# A minibinder for hydrogenase maturation factor HypA from Coriobacteriia

Target: MHEVGIVNGILDTVIRAARGAGASRAVLVTLRIGDMTEVVREALDFAWETFRDEDPFTRGCELAVEEVHPQSECLDCGEVFDHDRFHCRCPQCGGANVRLLHGRELDIASIEIETPDD

Starting binder: QIKIEIIKINLKGGKGKMKYRVKIHKSIEDFSIEELEYYLNILYRRLKKYAKLSGKKSKRFYQLLLEWIEEYENAYNRKKQQQQ

In silico complex, binder last:
Amino acid sequence: MHEVGIVNGILDTVIRAARGAGASRAVLVTLRIGDMTEVVREALDFAWETFRDEDPFTRGCELAVEEVHPQSECLDCGEVFDHDRFHCRCPQCGGANVRLLHGRELDIASIEIETPDD
Amino acid sequence: QIKIEIIKINLKGGKGKMKYRVKIHKSIEDFSIEELEYYLNILYRRLKKYAKLSGKKSKRFYQLLLEWIEEYENAYNRKKQQQQ
């Protein structure tokens, strides 16, 4: 559902930041995507392929994803625990009063670029 | 909401790496009418290409394009109605 917006936000950011750093093109973009974002990888890849070639700077640029697993803090007892998308109760006290620390990331982790030889 | 951080650039044989911490904009409702038209034109072109292809994977992508086009057309129409 959000993949087109994600991809175009990334492409805009990549073009501005990497071009400002003197790059001639972008070669690989690596994202950090948390499991709690519910981004569908196949749809993301297809959106990337659909839009990346519109600007010569990003034409043919590859996309990689680093997955971030969920981690929460219990607000009742302070336990910090890893979990999956479907289970968010504190393993120590059984409480449901928890705060997500990790798992909703949607960030550009790195951009690999080429620079002019000259 | 958007935070740009360049942590490291390694230039080696004309290549380098930059690290960013940028929260990517999620909402279709934040696009302008002009942006929506631009994206729709790209999606329409892609749809025409995939309409000619056969195979299970190509048919799945054709359906995905239809879903995205519907979302973006609905957003376009909402923005147009606000334009009075």

The structures and binding changes described for each variant are computed predictions, not measurements.

## Lys17→His + Val22→Ile + Leu65→Ile

With Lys17→His + Val22→Ile + Leu65→Ile, the modelled interface deteriorates relative to the starting design, which remains the reference, meaning the best so far. Binder Lys17 lies against target strand residues Ser110 and Glu112, whereas histidine finds no steady partner. Binder Ile22 gains contact with target Thr13 and a backbone hydrogen bond to Ile108, and Ile65 still meets target Phe46. The pose shifts, so the cost is hard to assign.

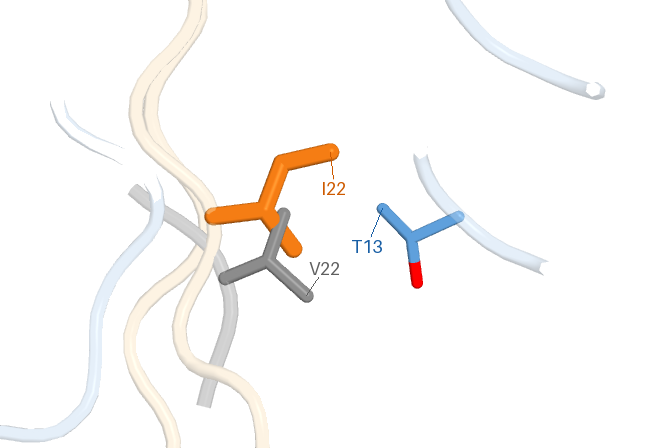
Val22→Ile beside target Thr13, with the old side chain gray, the new one orange and target residues blue. Dashes in these pictures mark polar contacts in a single prediction; the description keeps to bonds found in a majority of the models.

## Gly16→Phe + Tyr38→Phe + Leu65→Val

Gly16→Phe + Tyr38→Phe + Leu65→Val makes the modelled interface deteriorate sharply. In the binder's strand, Phe16 keeps glycine's backbone bond to target Ile113 and adds packing against Ile113 and Thr115. Binder position 38 stays peripheral. The shorter Val65 still reaches target Phe46, but nearby binder Trp68 loses target Ala43. Looser helix packing may contribute, though the contacts hardly explain so large a decline.

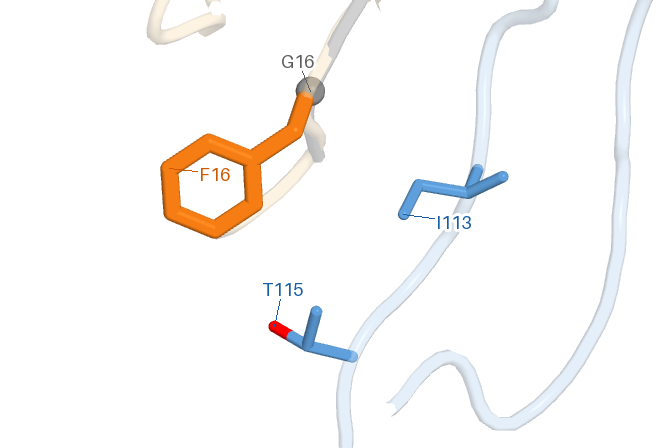
Gly16→Phe with target Ile113 and Thr115.

## Gln1→Asn + His25→Tyr + Tyr39→Phe

The modelled interface improves with Gln1→Asn + His25→Tyr + Tyr39→Phe, and this variant becomes the reference. In a binder loop, His25 only grazes the target, while the longer Tyr25 rests on target His2 and Ile6 and hydrogen-bonds to His2. Binder Phe39 keeps target Asn8 and Phe51 without needing a hydroxyl, and Asn1 stays unengaged. Binder Arg21 also gains a salt bridge to target Asp107. Tyr25 is a plausible contributor, but its effect is not isolated.

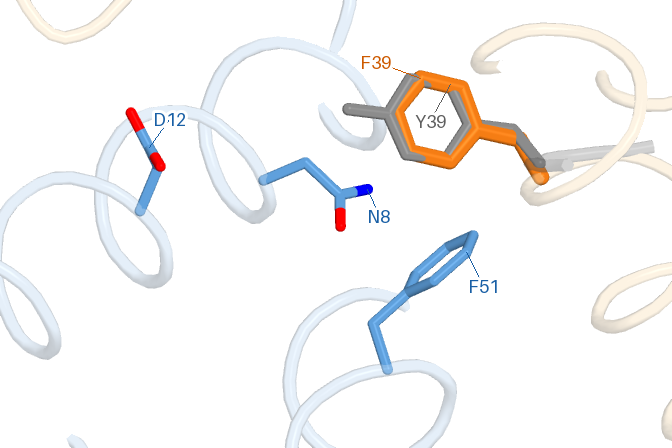
Tyr39→Phe with target Asn8, Asp12 and Phe51.

## Gly16→Ile + Met18→Asn + Arg45→Asn + Leu65→Tyr

Under Gly16→Ile + Met18→Asn + Arg45→Asn + Leu65→Tyr, the modelled interface deteriorates heavily. Binder Met18 covers target Ala17 and Ala21, a nonpolar patch ill suited to asparagine. Those contacts vanish, along with the backbone bonds from binder positions 16 and 18 to target Ile113 and Ile111. Binder Asn45 gives up the salt bridge to target Glu54, and Tyr65 trades target Phe46 for Thr50. The pose moves, probably because both strand and helix contacts are disturbed.

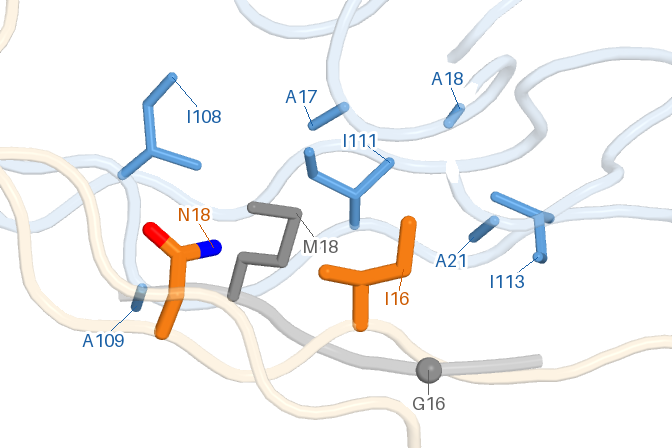
Met18→Asn and Gly16→Ile near target Ala17, Ala21, Ile111 and Ile113, with the old binder laid onto the new pose.

## Tyr25→Trp + Phe61→Ile + Leu65→Tyr

Tyr25→Trp + Phe61→Ile + Leu65→Tyr brings a steep deterioration of the modelled interface, leaving no reliable placement for the binder. In the reference, binder Phe61 and Leu65 both lean on target Phe46 from the second helix. Reshaping them together may spoil that fit, while tryptophan may be too bulky beside target His2 and Ile6.

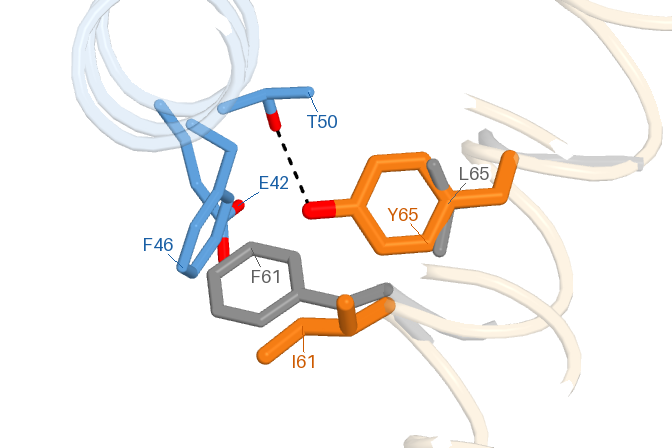
Leu65→Tyr and Phe61→Ile with target Glu42, Phe46 and Thr50.

## Arg46→Pro + Leu64→Asn + Tyr72→Phe

After Arg46→Pro + Leu64→Asn + Tyr72→Phe, the modelled interface deteriorates severely and the pose becomes uncertain. Binder Arg46 normally lies across target Phe46 and hydrogen-bonds to Thr50. Proline cannot make that bond and tends to break helices. Binder Asn64 replaces nonpolar cover for target Ala43 with an amide. Either seems more disruptive than removing the hydroxyl from binder Tyr72, beside target Val4.

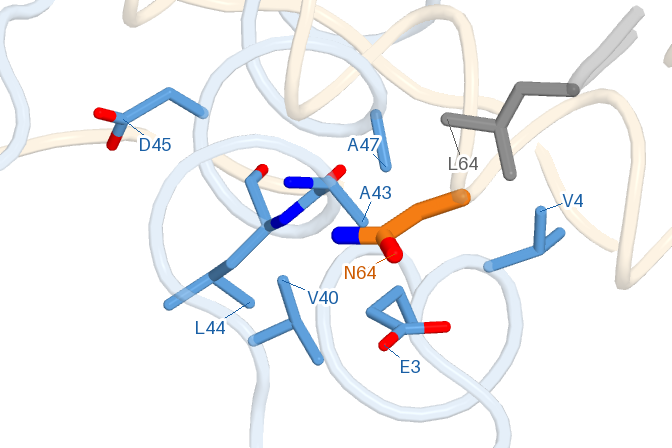
Leu64→Asn near target Val4, Ala43 and Ala47, with the variant laid onto the earlier pose.

## Leu11→Pro + Gly14→Arg + Phe61→Met

Leu11→Pro + Gly14→Arg + Phe61→Met leaves the modelled interface about level, so the reference stands. Binder positions 11 and 14 lose their hold on target Thr115, but the pose shifts and binder Ile4 and Glu5 engage the target strand at Ile111 and Ser110, perhaps compensating. Flexible, nonpolar Met61 keeps the phenylalanine's contacts with target Glu42 and Phe46.

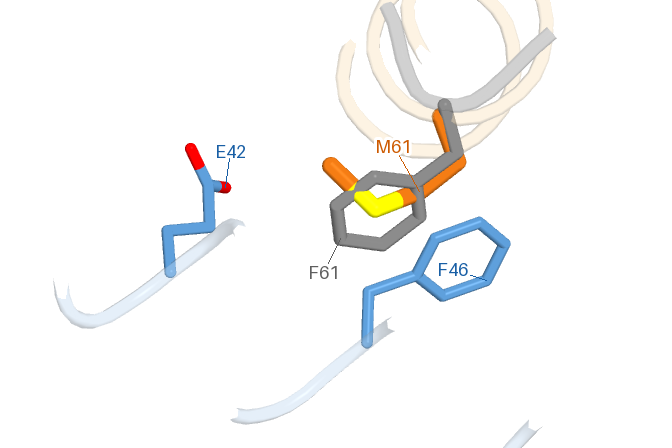
Phe61→Met with target Glu42 and Phe46.

## Lys8→Arg + Lys15→Leu + Arg21→His

The modelled interface is essentially unchanged by Lys8→Arg + Lys15→Leu + Arg21→His, and the swaps are not kept. Binder Arg8, unlike lysine, reaches target Ile113 and Thr115 and hydrogen-bonds to the backbone of Ala21. Binder Leu15 has no steady partner. Replacing binder Arg21 removes both a salt bridge to target Asp107 and a close approach to the like-charged Arg32, effects that may offset each other.

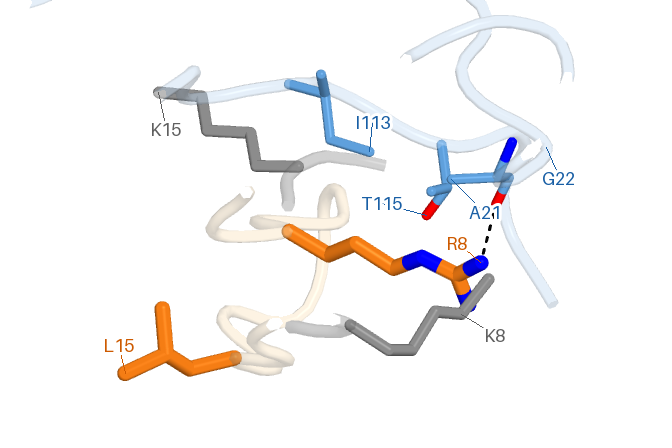
Lys8→Arg and Lys15→Leu near target Ala21, Ile113 and Thr115, with the old binder laid onto the new pose.

## Ile6→Gly + Arg21→Gly + Lys23→Val + Phe61→His

With Ile6→Gly + Arg21→Gly + Lys23→Val + Phe61→His, the modelled interface improves, giving a new reference. Binder Gly21 exchanges arginine's mixed electrostatics for a backbone bond to target Ile108. Where binder Lys23 had no steady partner, valine nestles against target Ile10 and Leu106 through Ile108 and bonds to the backbone of Leu106, taking over packing from binder Ile24. A small, branched hydrophobic residue suits such a strand edge.

Binder His61 retains target Phe46 and adds a hydrogen bond to Glu42, while position 6 remains out of contact. The gain may be shared among these changes.

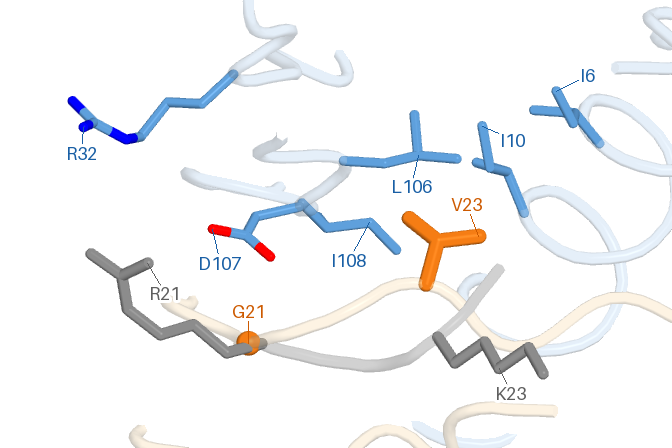
Lys23→Val and Arg21→Gly with target Ile10, Arg32, Leu106, Asp107 and Ile108.

## Ile28→Pro + Arg46→Asp + Glu71→Met

Ile28→Pro + Arg46→Asp + Glu71→Met causes the modelled interface to deteriorate drastically, with no dependable pose. Of these binder positions, only 46 has steady target contacts in the reference. Aspartate is probably too short to span target Phe46 and Thr50, and it brings negative charge near target Glu49. Proline could also distort the binder's loop.

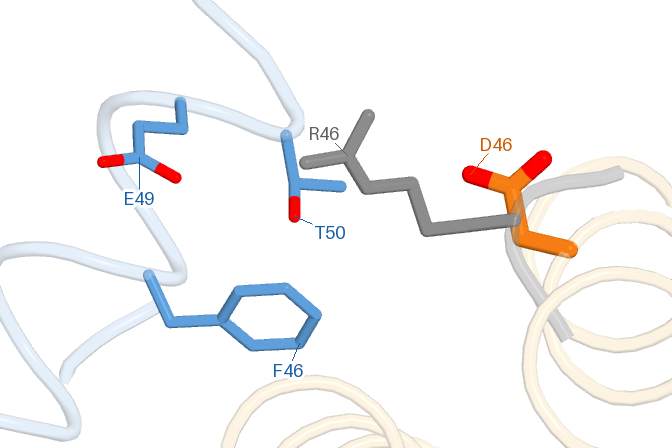
Arg46→Asp near target Phe46, Glu49 and Thr50, with the variant laid onto the earlier pose.

## Ile24→Gln + Phe31→Tyr + Gly55→Ser

Ile24→Gln + Phe31→Tyr + Gly55→Ser improves the modelled interface, and all three swaps carry forward. Each lies in a binder loop. Gln24 skims target Gly9 as isoleucine did, Tyr31 brushes target Gly5 and now Asn8, and Ser55 has no steady contact. Elsewhere, binder Ile4 gains target Ala17 and Val23 loses target Ile108. Polar groups may suit these marginal sites, but the contacts do not explain the gain.

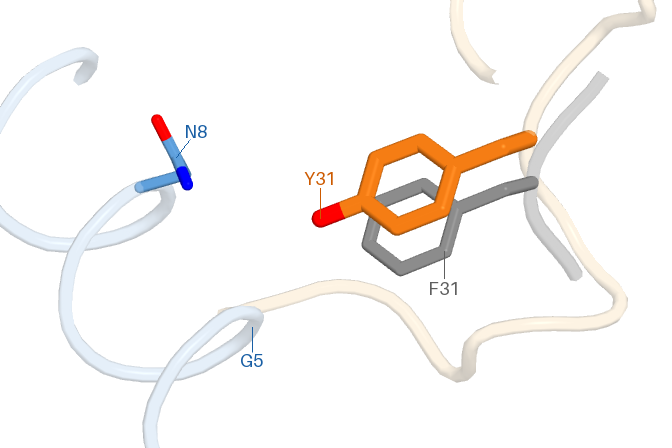
Phe31→Tyr with target Gly5 and Asn8.

## Leu11→Phe + Lys19→Gln + Arg60→Met + His61→Asp

The modelled interface deteriorates with Leu11→Phe + Lys19→Gln + Arg60→Met + His61→Asp. Target Glu42 loses both its salt bridge from binder Arg60 and its hydrogen bond from His61. Binder Asp61 still touches target Phe46, but its charge seems a poor match for the neighboring glutamate. Binder Phe11 also gives up leucine's packing on target Ile113, while position 19 stays marginal.

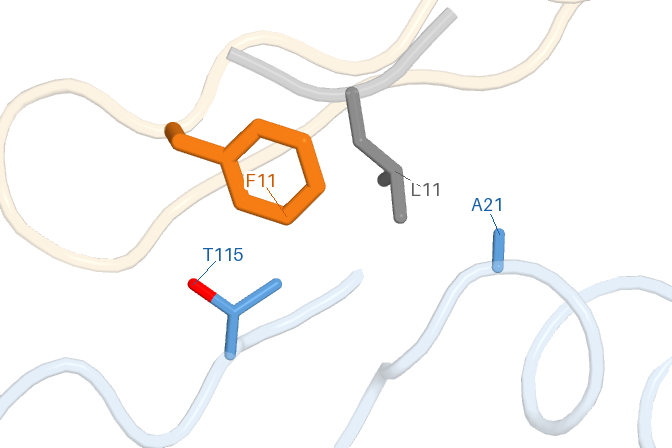
Leu11→Phe near target Ala21 and Thr115, with the old binder laid onto the new pose.

## Ile7→His + Ile9→Val + Tyr31→Asn + Leu43→Asn

With Ile7→His + Ile9→Val + Tyr31→Asn + Leu43→Asn, the modelled interface deteriorates so far that no trustworthy pose emerges. Binder Leu43, in the first helix, rests on target Phe51, whose ring should prefer a hydrocarbon neighbor to asparagine. The other three positions touch the target only lightly, so any harm there may come through the binder's own fold.

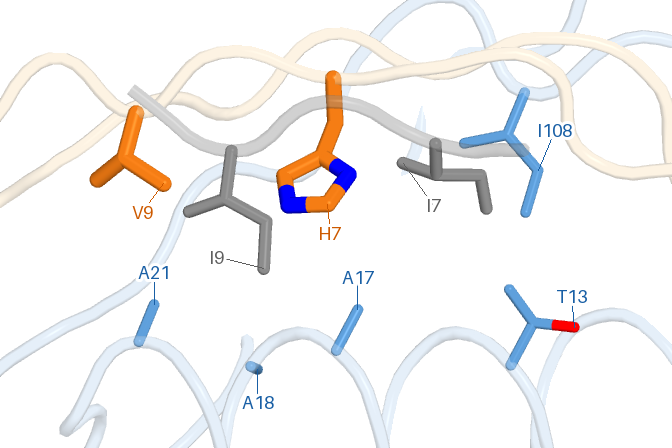
Ile9→Val and Ile7→His with target Thr13, Ala17, Ala21 and Ile108.

## Glu5→Tyr + Leu43→Ile + Arg45→Lys

Glu5→Tyr + Leu43→Ile + Arg45→Lys makes little difference to the modelled interface and is set aside. Binder Ile43 preserves nonpolar contact with target Phe51. Binder Tyr5 gains packing on target Ile113, while Lys45 loses the salt bridge to target Glu54 and Ile4 leaves target Ala17. That bridge appears dispensable, at least when other contacts are added.

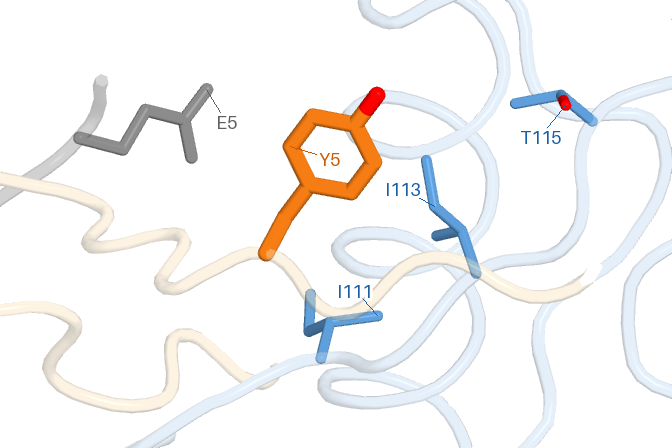
Glu5→Tyr near target Ile111, Ile113 and Thr115, with the old binder laid onto the new pose.

## Gly21→Arg + Tyr25→His + Arg46→Gln + His61→Tyr

The modelled interface holds steady under Gly21→Arg + Tyr25→His + Arg46→Gln + His61→Tyr, and the reference is retained. Binder Arg21 keeps the backbone bond to target Ile108, so that bond does not require glycine. Binder His25 covers target Gly5 and Ile6 as tyrosine does. Gln46 reproduces arginine's contacts with target Phe46 and Thr50, suggesting that reach and hydrogen bonding matter more than positive charge. Binder Tyr61 lies against target Glu42 and Phe46, without histidine's hydrogen bond.

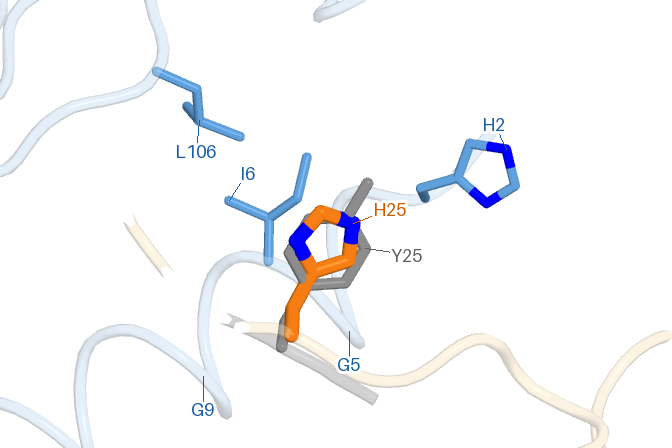
Tyr25→His with target His2, Gly5, Ile6 and Leu106.

## Leu11→Phe + Leu43→Asn + Leu65→Phe

Leu11→Phe + Leu43→Asn + Leu65→Phe produces a marked deterioration of the modelled interface, and the binder cannot be placed with confidence. The three binder leucines contact target Ile113, Phe51 and Phe46, respectively. Asparagine at 43 again accompanies loss of the pose, and rigid rings may fit poorly at the other two sites. The swaps cannot be judged separately.

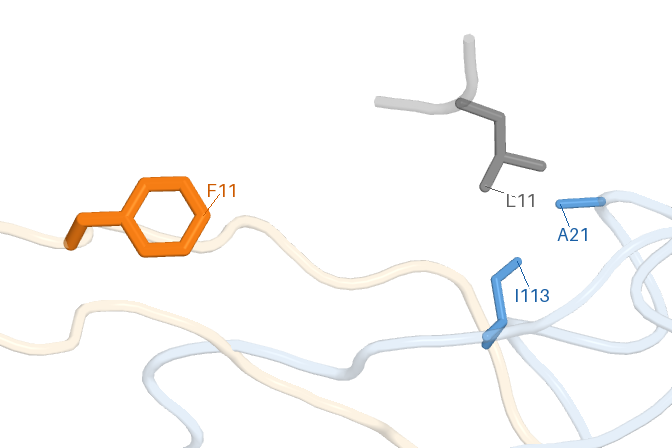
Leu11→Phe near target Ala21 and Ile113, with the variant laid onto the earlier pose.

## Lys19→Leu + Tyr25→Arg + Arg46→Asn + Arg60→Phe

On making Lys19→Leu + Tyr25→Arg + Arg46→Asn + Arg60→Phe, the modelled interface deteriorates. Binder Arg25 loses the ring's packing on target Gly5 and Ile6. Binder Asn46, shorter than glutamine, only brushes target Thr50. Binder Phe60 touches target Glu42 but cannot form a salt bridge, and His61 loses its bond to that glutamate too. Binder Leu19 has no steady partner. Several losses probably add up.

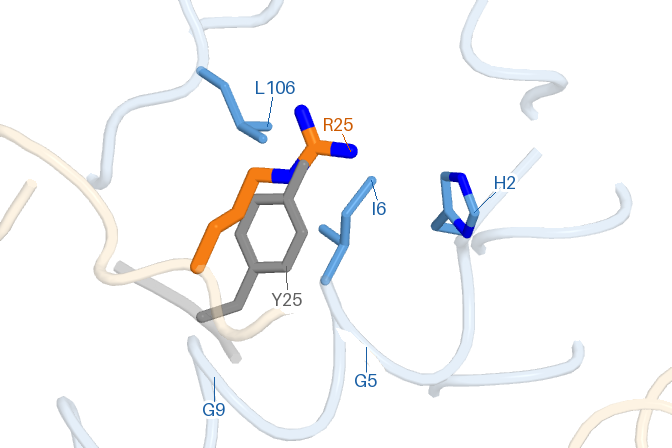
Tyr25→Arg with target His2, Gly5, Ile6 and Leu106.

## What the target wants

The best design is the reference established by Ile24→Gln + Phe31→Tyr + Gly55→Ser. It also carries Gln1→Asn + His25→Tyr + Tyr39→Phe and Ile6→Gly + Arg21→Gly + Lys23→Val + Phe61→His. Its modelled interface is confidently predicted and much improved over the start.

Final binder: NIKIEGIKINLKGGKGKMKYGVVQYKSIEDYSIEELEYFLNILYRRLKKYAKLSSKKSKRHYQLLLEWIEEYENAYNRKKQQQQ

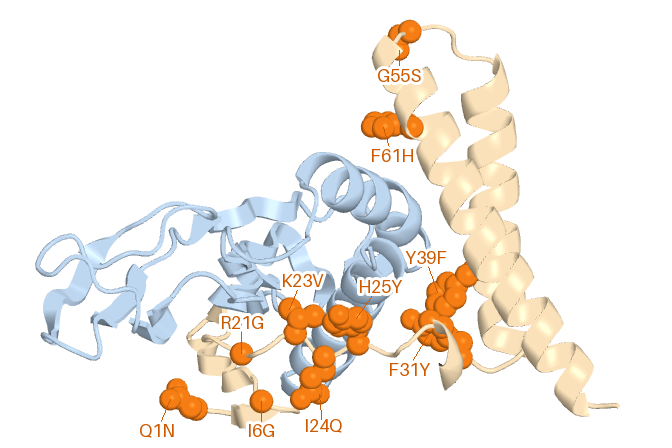
The final complex, with the target pale blue, the binder pale orange and side chains that differ from the start as orange spheres.

Along the target's strand, the predictions favor backbone pairing, with binder Gly14, Gly16, Met18, Gly21 and Val23 bonding to target Thr115, Ile113, Ile111, Ile108 and Leu106, respectively. Nonpolar side chains at binder positions 18 and 23 cover target Ala17 and Ile10, and a modest ring, tyrosine or histidine, at 25 covers target Gly5 and Ile6.

On the target's helices, they favor hydrophobic cover with a polar rim. Binder Phe39, Ile42 and leucine or isoleucine at 43 meet target Phe51. Binder Tyr50, Leu64, Leu65 and Trp68 surround target Phe46, with Trp68 and Tyr72 reaching target Val4. At the rim, binder position 46 suits a long hydrogen-bonding side chain for target Thr50, and Arg60 complements target Glu42. Binder position 61 accepts histidine, phenylalanine, tyrosine or methionine.

Although the swaps came in groups, the predictions argue against bulk at binder position 16, asparagine at 18, 43 or 64, proline or short side chains at 46, and loss of the positive charge at 60. They also favor leaving binder Leu65 alone, since every variant that replaces it has a poorer modelled interface.